# Mutating a nanobody against a transposase IS200-like protein

The nanobody covered a largely helical surface of its target, a transposase IS200-like domain-containing protein from Gammaproteobacteria. This surface combined acidic, polar and nonpolar side chains. All structures and effects described here came from computation, not experiment.

Target sequence: MTQARSTQISLQDTAYYHCISRCVRRAFLCGEDAYSGKSFEHRRLWLVERMRLLSQVFAIDVCAYAIMSNHYHLVLHVDTATANSWSDEEVAQRWTTLYKAPLLVTRWLNGELKSKAETRKTLELIDDWRERLTGISWFMRNINEYVAREKIISDTHRFDALAISN

Starting nanobody sequence: QVQLQESGGGLVQPGGSLRLSCAASGFTFSNYFMRWYRQAPGEEREFVAFINIITGSANYADSVKGRFTISRDNGKNTLYLQMNSLKPEDTAVYFCVARNRNNEDSWGQGTQVTVSS

A model of the two together, with the target as the first chain:
């Protein structure tokens, strides 16, 4: 077996994905917003800052990025083993950095739950979040919702994910 | 061994301020979930505040929001609780708590805060 084949097999053992997101109706990041007076180039910086936050929260590494005027590319690495090593509290703290905590989970984090039924329901939510924090669709959805919320583009974003193994 | 040493408690008049410190040793501070709890005489321990491990943002019990501020200094392995606008109902022993990734809690010995005229 040659060194190149060993390298390819090693890359296949890691989950790398090439993700693209683009606006189908309007320019993604180009031009100046006449309403706000802010340039789309400032929005590139916001996108990079958002990716940094998401990389801290998710079990997903941003290995590379390219931000264009009408789309962006990411190379992502999913680290499921890291997510499985997190305690329930760590998962809950990571998830609620990005999303509003349900009251039940807020009370659980504060040590205020006494009911076994409420605790079990809380742990079920946390199990779901653990899985989502390895999910490329959740990662990309957060970025695309952030871009839409900042009123850069009113169109629905579309993304494609392509595994870059082999 | 995880060791936590609280300080800064004392007697203060209503409306006054105190700053509690919790010096930590025996572990890497940034890997622990840090919290403050308190216990009034004859009562169960009550959550006061925690600091989010990712962002460092704070979460507070409703009874202390707007009056207390939690912070941490990872370089000094120290957790702080700034307590302003103190009320008699804030009278308690205040505990620093470090929870590791296995949900095992290490408690300090506590520092007494008494708010009385």
């Amino acid at each position: 077996m040659t060194q190149a084949r060993s390298t390819q097999i090693s890359l296949q053992d890691t989950a790398y994905y090439h993700c693209i997101s683009r606006c189908v109706r309007r320019a993604f990041l180009c031009g100046e917003d006449a309403y706000s007076g802010k340039s789309f180039e400032h929005r590139r910086l916001w996108l990079v800052e958002r990716m940094r936050l998401l990389s801290q929260v998710f079990a997903i590494d941003v290995c590379a990025y390219a931000i264009m005027s009408n789309h962006y590319h990411l190379v992502l690495h999913v680290d499921t083993a890291t997510a499985n090593s997190w305690s329930d509290e760590e998962v809950a703290q990571r998830w609620t950095t990005l999303y509003k905590a349900p009251l039940l989970v807020t009370r659980w984090l504060n040590g205020e739950l006494k009911s076994k039924a409420e605790t079990r329901k809380t742990l079920e939510l946390i199990d779901d979040w653990r899985e989502r924090l390895t999910g490329i669709s959740w990662f990309m959805r957060n970025i695309n919702e952030y871009v839409a919320r900042e009123k850069i583009i009113s169109d629905t974003h579309r993304f494609d994910a392509l595994a870059i193994s082999n | 061994q995880v060791q936590l040493q609280e300080s800064g408690g004392g007697l203060v008049q209503p409306g006054g301020s105190l700053r509690l410190s919790c010096a930590a040793s025996g572990f890497t501070f940034s890997n622990y979930f840090m919290r403050w709890y308190r216990q009034a005489p004859g009562e169960e321990r009550e959550f006061v505040a925690f600091i989010n491990i990712i962002t460092g943002s704070a979460n507070y019990a409703d009874s202390v929001k707007g009056r207390f501020t939690i912070s941490r200094d990872n370089g000094k392995n120290t957790l702080y609780l700034q307590m302003n606008s103190l009320k008699p109902e804030d009278t308690a022993v205040y505990f620093c708590v470090a929870r590791n990734r296995n949900n095992e809690d290490s408690w300090g010995q506590g520092t007494q805060v008494t708010v009385s005229s």

Residues are numbered sequentially along each chain, without an antibody numbering scheme. Initially, the binder's Arg35, Arg99 and Arg101 faced the target's Glu89 and Glu90, while its CDR2 loop lay against target residues Gln93, Arg94, Thr97, Leu109 and Asn110. Each mutant was made from, and compared with, the best design so far.

## N31T

The binder's Asn31, in CDR1, made no lasting contact with the target. With threonine there, predicted binding was about the same, and the mutation was not kept. Thr31 also stayed clear of the target, which probably explained the indifference, although a salt bridge appeared elsewhere between binder Glu44 and target Lys114.

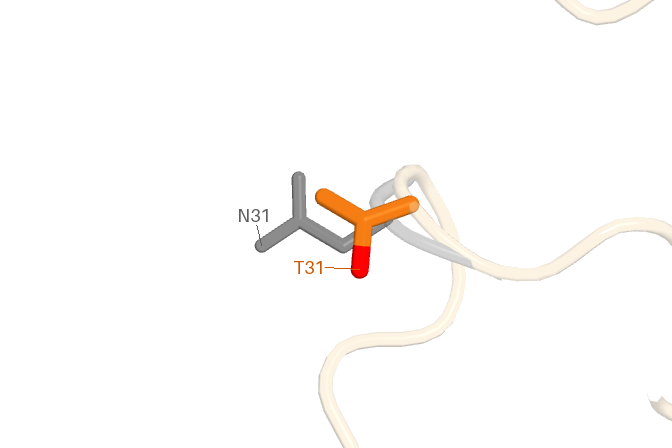
N31T, with no target residue near enough to draw; close-ups show the old side chain in gray, the new in orange and target residues in blue. These views use one predicted model apiece and draw its polar contacts as dashes; the discussion ignores those that don't recur across predictions.

## N103P

The binder's Asn103, in CDR3, only grazed target Ser87. With proline, predicted affinity fell sharply. No reliable binding pose emerged. So light a contact could hardly explain this, but proline's restricted backbone may have distorted the loop.

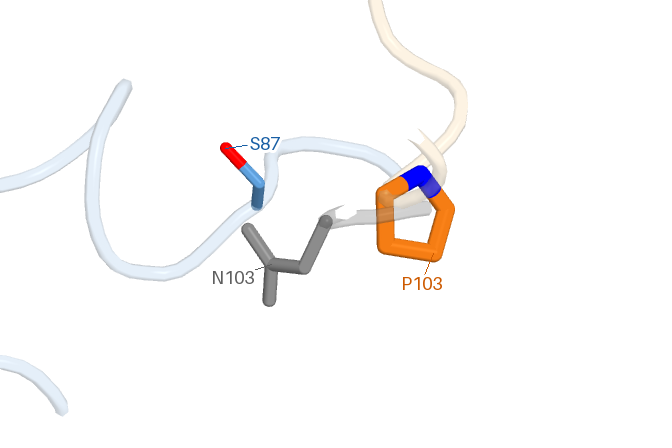
N103P beside target Ser87.

## F33N

The binder's Phe33, in CDR1, rested against target Glu89, Glu90 and Gln93. Asparagine was predicted to be highly detrimental, and the mutant could not be placed with confidence. A small amide probably could not replace the ring's broad contact with the carbon portions of these side chains.

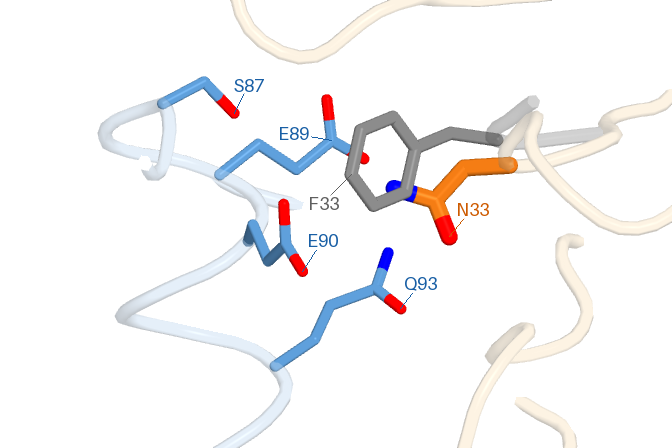
F33N, laid onto the earlier design's pose, with target Ser87, Glu89, Glu90 and Gln93.

## F50L

The binder's Phe50, in CDR2, lay against target Gln93 and Leu109. The leucine mutant was predicted to bind much better and became the best design so far. Leu50 touched only Leu109, but binder Ile54 now reached target Gln56 and Val57. The smaller, still nonpolar side chain may have let CDR2 settle more closely.

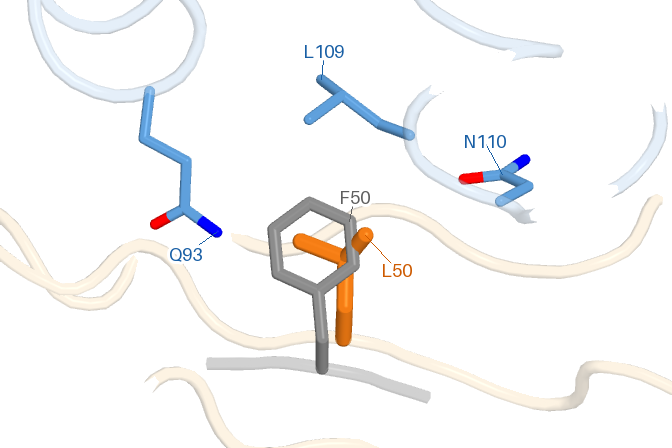
F50L with target Gln93, Leu109 and Asn110.

## N59S

In the F50L design, the binder's Asn59, in CDR2, brushed target Thr106, Leu109 and Asn110. With serine, predicted affinity decreased. Ser59 grazed only Asn110, and binder Ile54 lost target Val57, suggesting that position 59 helped to seat the loop.

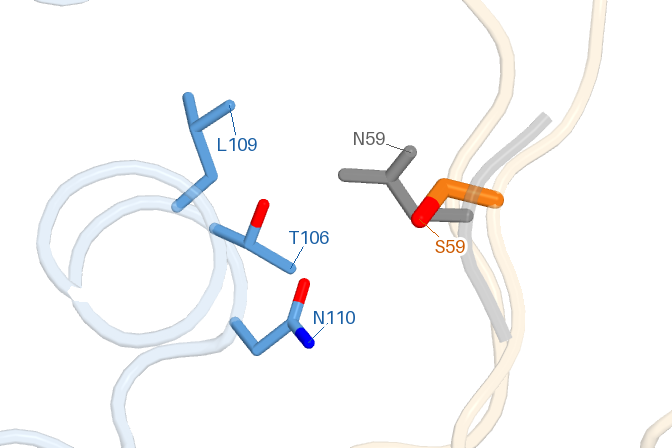
N59S with target Thr106, Leu109 and Asn110.

## N59I

Isoleucine next replaced the same lightly contacting asparagine. It was predicted to be detrimental. Ile59 brushed the same target residues, yet binder Ile54 lost target Gln56. Reach alone was apparently insufficient, and the polar amide may have mattered.

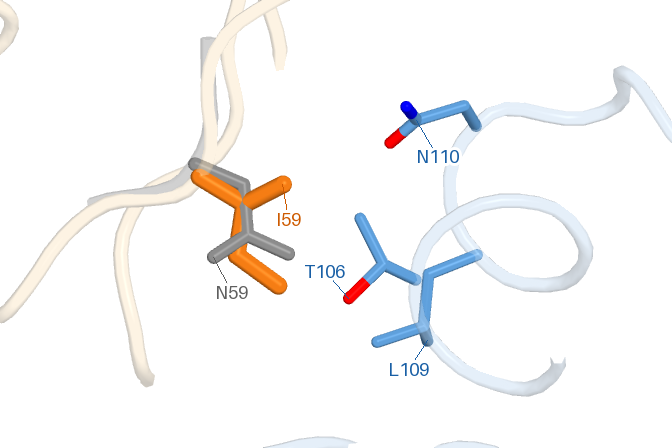
N59I with target Thr106, Leu109 and Asn110.

## N59D

Aspartate preserved the shape of Asn59 while adding a negative charge. This mutant was predicted to bind worse. Asp59 still skimmed target Thr106 and Asn110 but not Leu109, and binder Ile54 lost target Val57. The charge, or the absence of the amide's hydrogen-bond donor, may have been responsible.

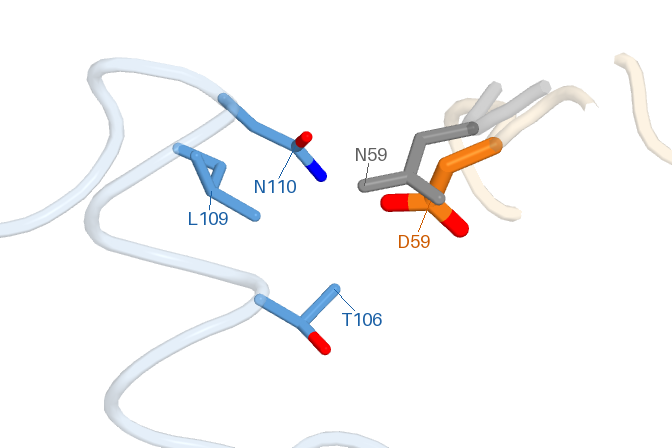
N59D with target Thr106, Leu109 and Asn110.

## N59A

Alanine cut the Asn59 side chain back to a methyl group. Predicted affinity dropped steeply. Ala59 barely reached target Asn110, and binder Ile54 again lost target Val57. The contacts resembled those of serine and did not explain the larger penalty, though alanine lacked both reach and polarity. Asn59 was retained.

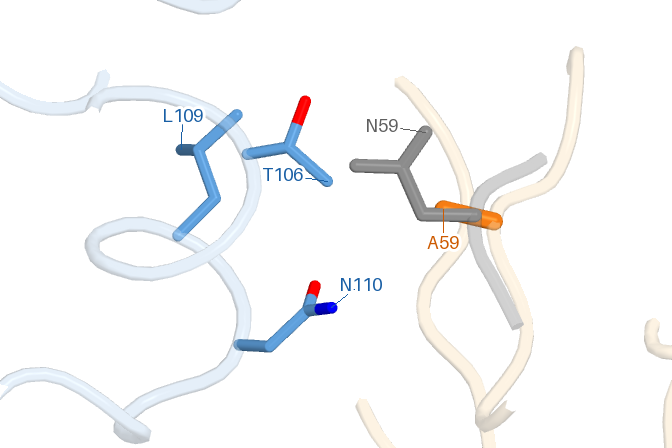
N59A with target Thr106, Leu109 and Asn110.

## F33V

Valine replaced the binder's Phe33 ring against target Glu89, Glu90 and Gln93. The change was predicted to hinder binding. Val33 kept these partners, the backbone of binder Ile51 gained a hydrogen bond to target Gln93, and binder Asn103 settled against target Ser87. However, binder Ile54 lost target Val57. A smaller nonpolar group apparently filled the ring's role only partly.

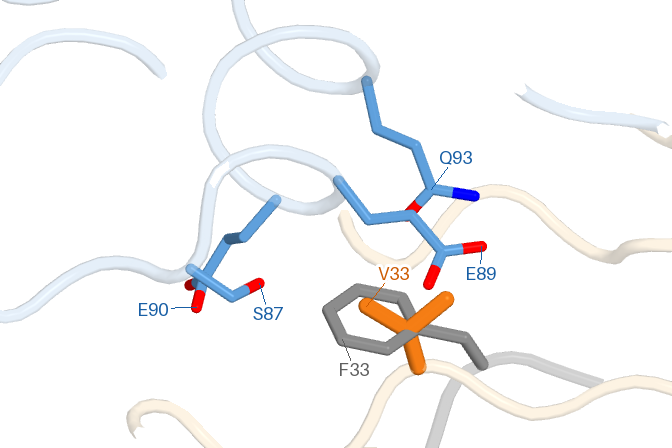
F33V with target Ser87, Glu89, Glu90 and Gln93.

## R35S

The binder's Arg35, in CDR1, formed a salt bridge with target Glu89 and a hydrogen bond to the backbone of target Leu109. The serine mutant was predicted to bind far worse, and no dependable pose was found. Short and uncharged, serine presumably could not span these two parts of the site.

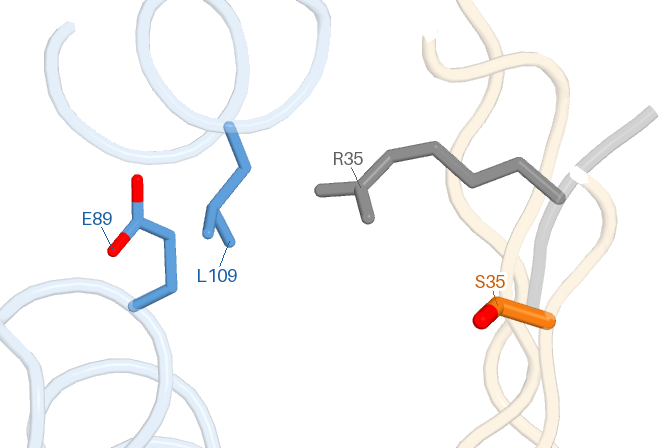
R35S with target Glu89 and Leu109.

## I54A

The binder's Ile54, in CDR2, nestled against target Gln56, Val57 and Arg94. With alanine, predicted affinity fell greatly. Ala54 retained only Arg94. Binder Asn52 gained contact with target Gln93, and binder Arg101 no longer lay near the like-charged target Arg94, but neither change evidently offset the lost nonpolar bulk.

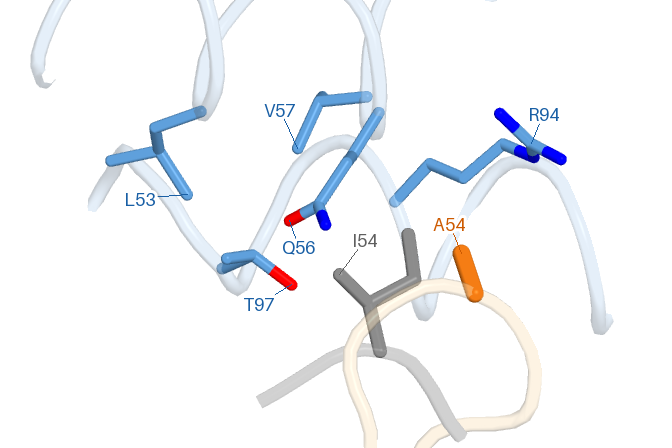
I54A with target Leu53, Gln56, Val57, Arg94 and Thr97.

## I53N

The binder's Ile53, in CDR2, lay against target Gln93 and hydrogen-bonded to it through its own backbone. Asparagine was predicted to be unfavorable. The backbone bond survived, but the packing disappeared and binder Ile54 lost target Gln56. The nonpolar side chain therefore seemed to contribute in its own right.

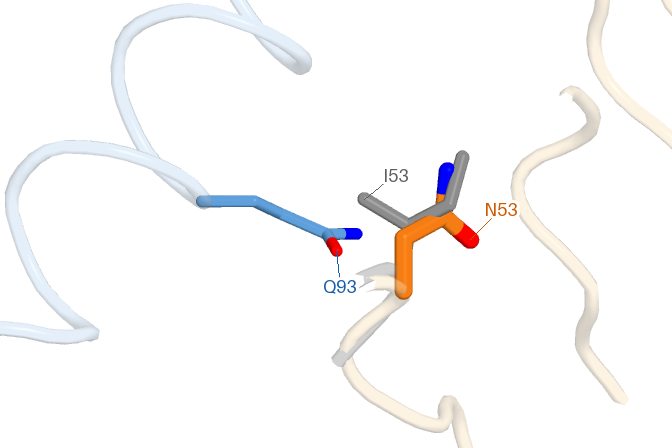
I53N beside target Gln93.

## F33Y

Tyrosine added a hydroxyl to the binder's Phe33, whose ring contacted target Glu89, Glu90 and Gln93. Predicted binding was worse. Tyr33 hydrogen-bonded to target Ser87 and Glu90, and binder Tyr37 to the backbone of target Asn110, while binder Arg101 moved away from target Arg94. Yet the ring lost Gln93, and binder Ile54 lost target Gln56 and Val57. The new bonds may have shifted the binder at the expense of packing.

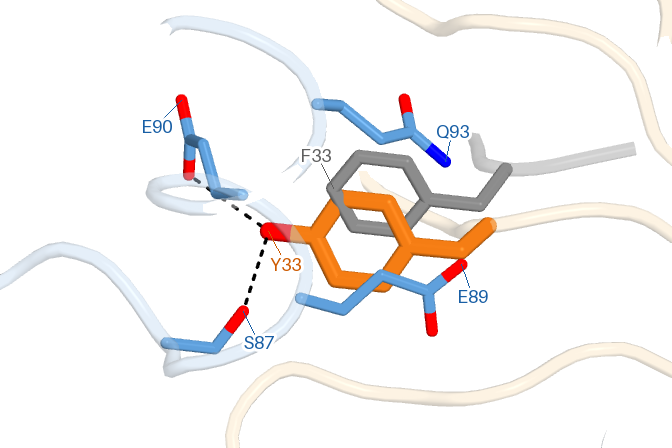
F33Y with target Ser87, Glu89, Glu90 and Gln93.

## T55N

The binder's Thr55, in CDR2, rested on target Thr97. With asparagine, predicted affinity rose markedly, and F50L/T55N became the best design so far. Asn55 kept the contact and added a hydrogen bond to the backbone of Thr97. Its longer polar side chain probably reached a partner that threonine could not.

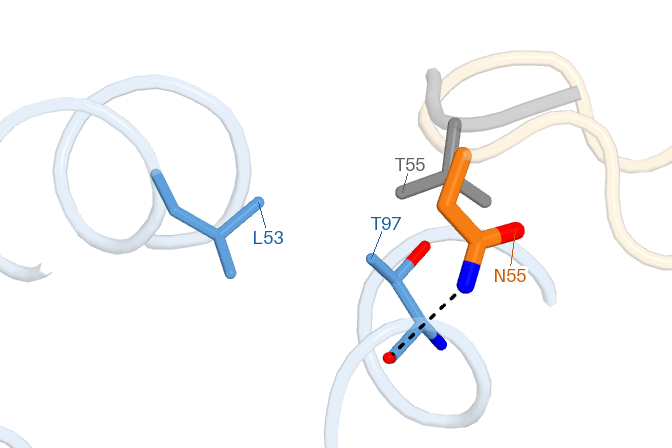
T55N with target Leu53 and Thr97.

## I53D

In F50L/T55N, the binder's Ile53 still packed against target Gln93 and made its backbone hydrogen bond. Aspartate was predicted to be strongly detrimental. Asp53 held no stable contact, and binder Arg101 lost its packing against target Glu90. Beyond removing nonpolar surface, the mutation may have brought an unwelcome negative charge near the target's glutamates.

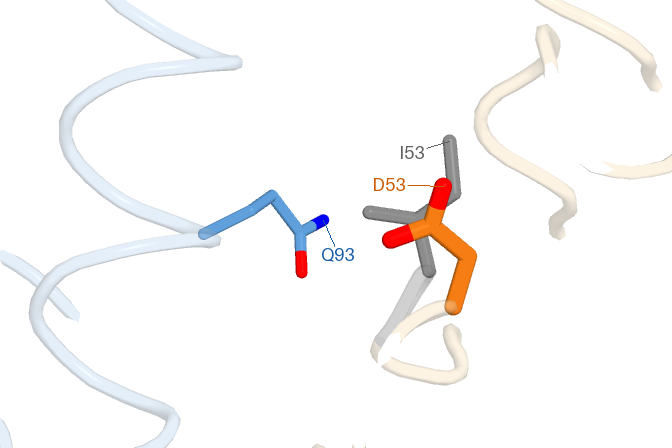
I53D beside target Gln93.

## R35S in F50L/T55N

Serine again replaced the binder's Arg35, which still linked target Glu89 to the backbone of target Leu109. Predicted binding was much worse, with no trustworthy pose. The added hydrogen bond from binder Asn55 apparently could not compensate for losing the arginine.

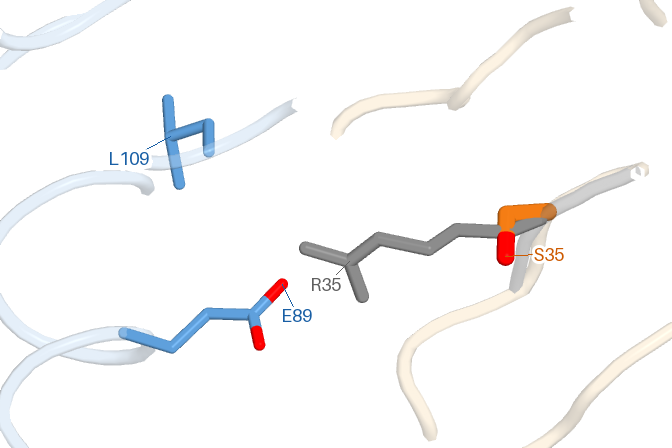
R35S, laid onto the earlier design's pose, with target Glu89 and Leu109.

## What the target favors

The best design overall was F50L/T55N, which had a confidently modelled interface and was predicted to bind far better than the starting nanobody.

Final nanobody sequence: QVQLQESGGGLVQPGGSLRLSCAASGFTFSNYFMRWYRQAPGEEREFVALINIINGSANYADSVKGRFTISRDNGKNTLYLQMNSLKPEDTAVYFCVARNRNNEDSWGQGTQVTVSS

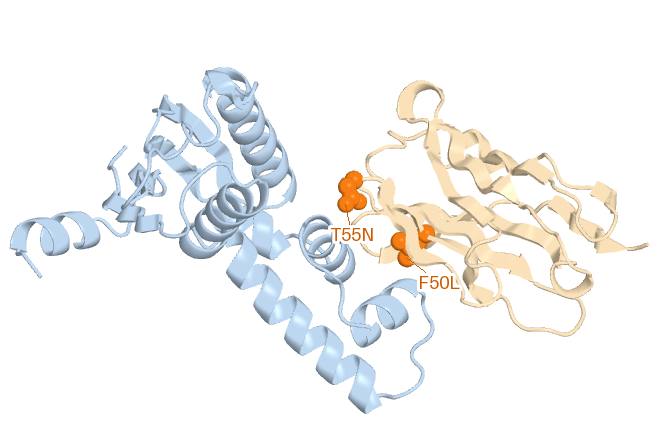
The final complex, with the target in pale blue, the binder in pale orange and the side chains that differ from the start as orange spheres.

The predictions favored positive charge opposite the target's Glu89 and Glu90, notably binder Arg35. Binder Arg99 and Arg101 also formed salt bridges there but were never varied. Nonpolar packing was best supplied by binder Phe33 against those glutamates and Gln93, Leu50 against Leu109, Ile53 against Gln93, and Ile54 against Gln56, Val57, Arg94 and Thr97. Neutral amides suited binder positions 55 and 59, which in the final model hydrogen-bonded to the target's Thr97 backbone and Asn110, respectively.

The predictions disfavored shortening binder Arg35 or Ile54, placing polar or acidic groups at 53, introducing proline at 103, and every replacement tried for Phe33 or Asn59. Extra hydrogen bonds appeared worthwhile only when the surrounding packing, especially that of Ile54, was preserved.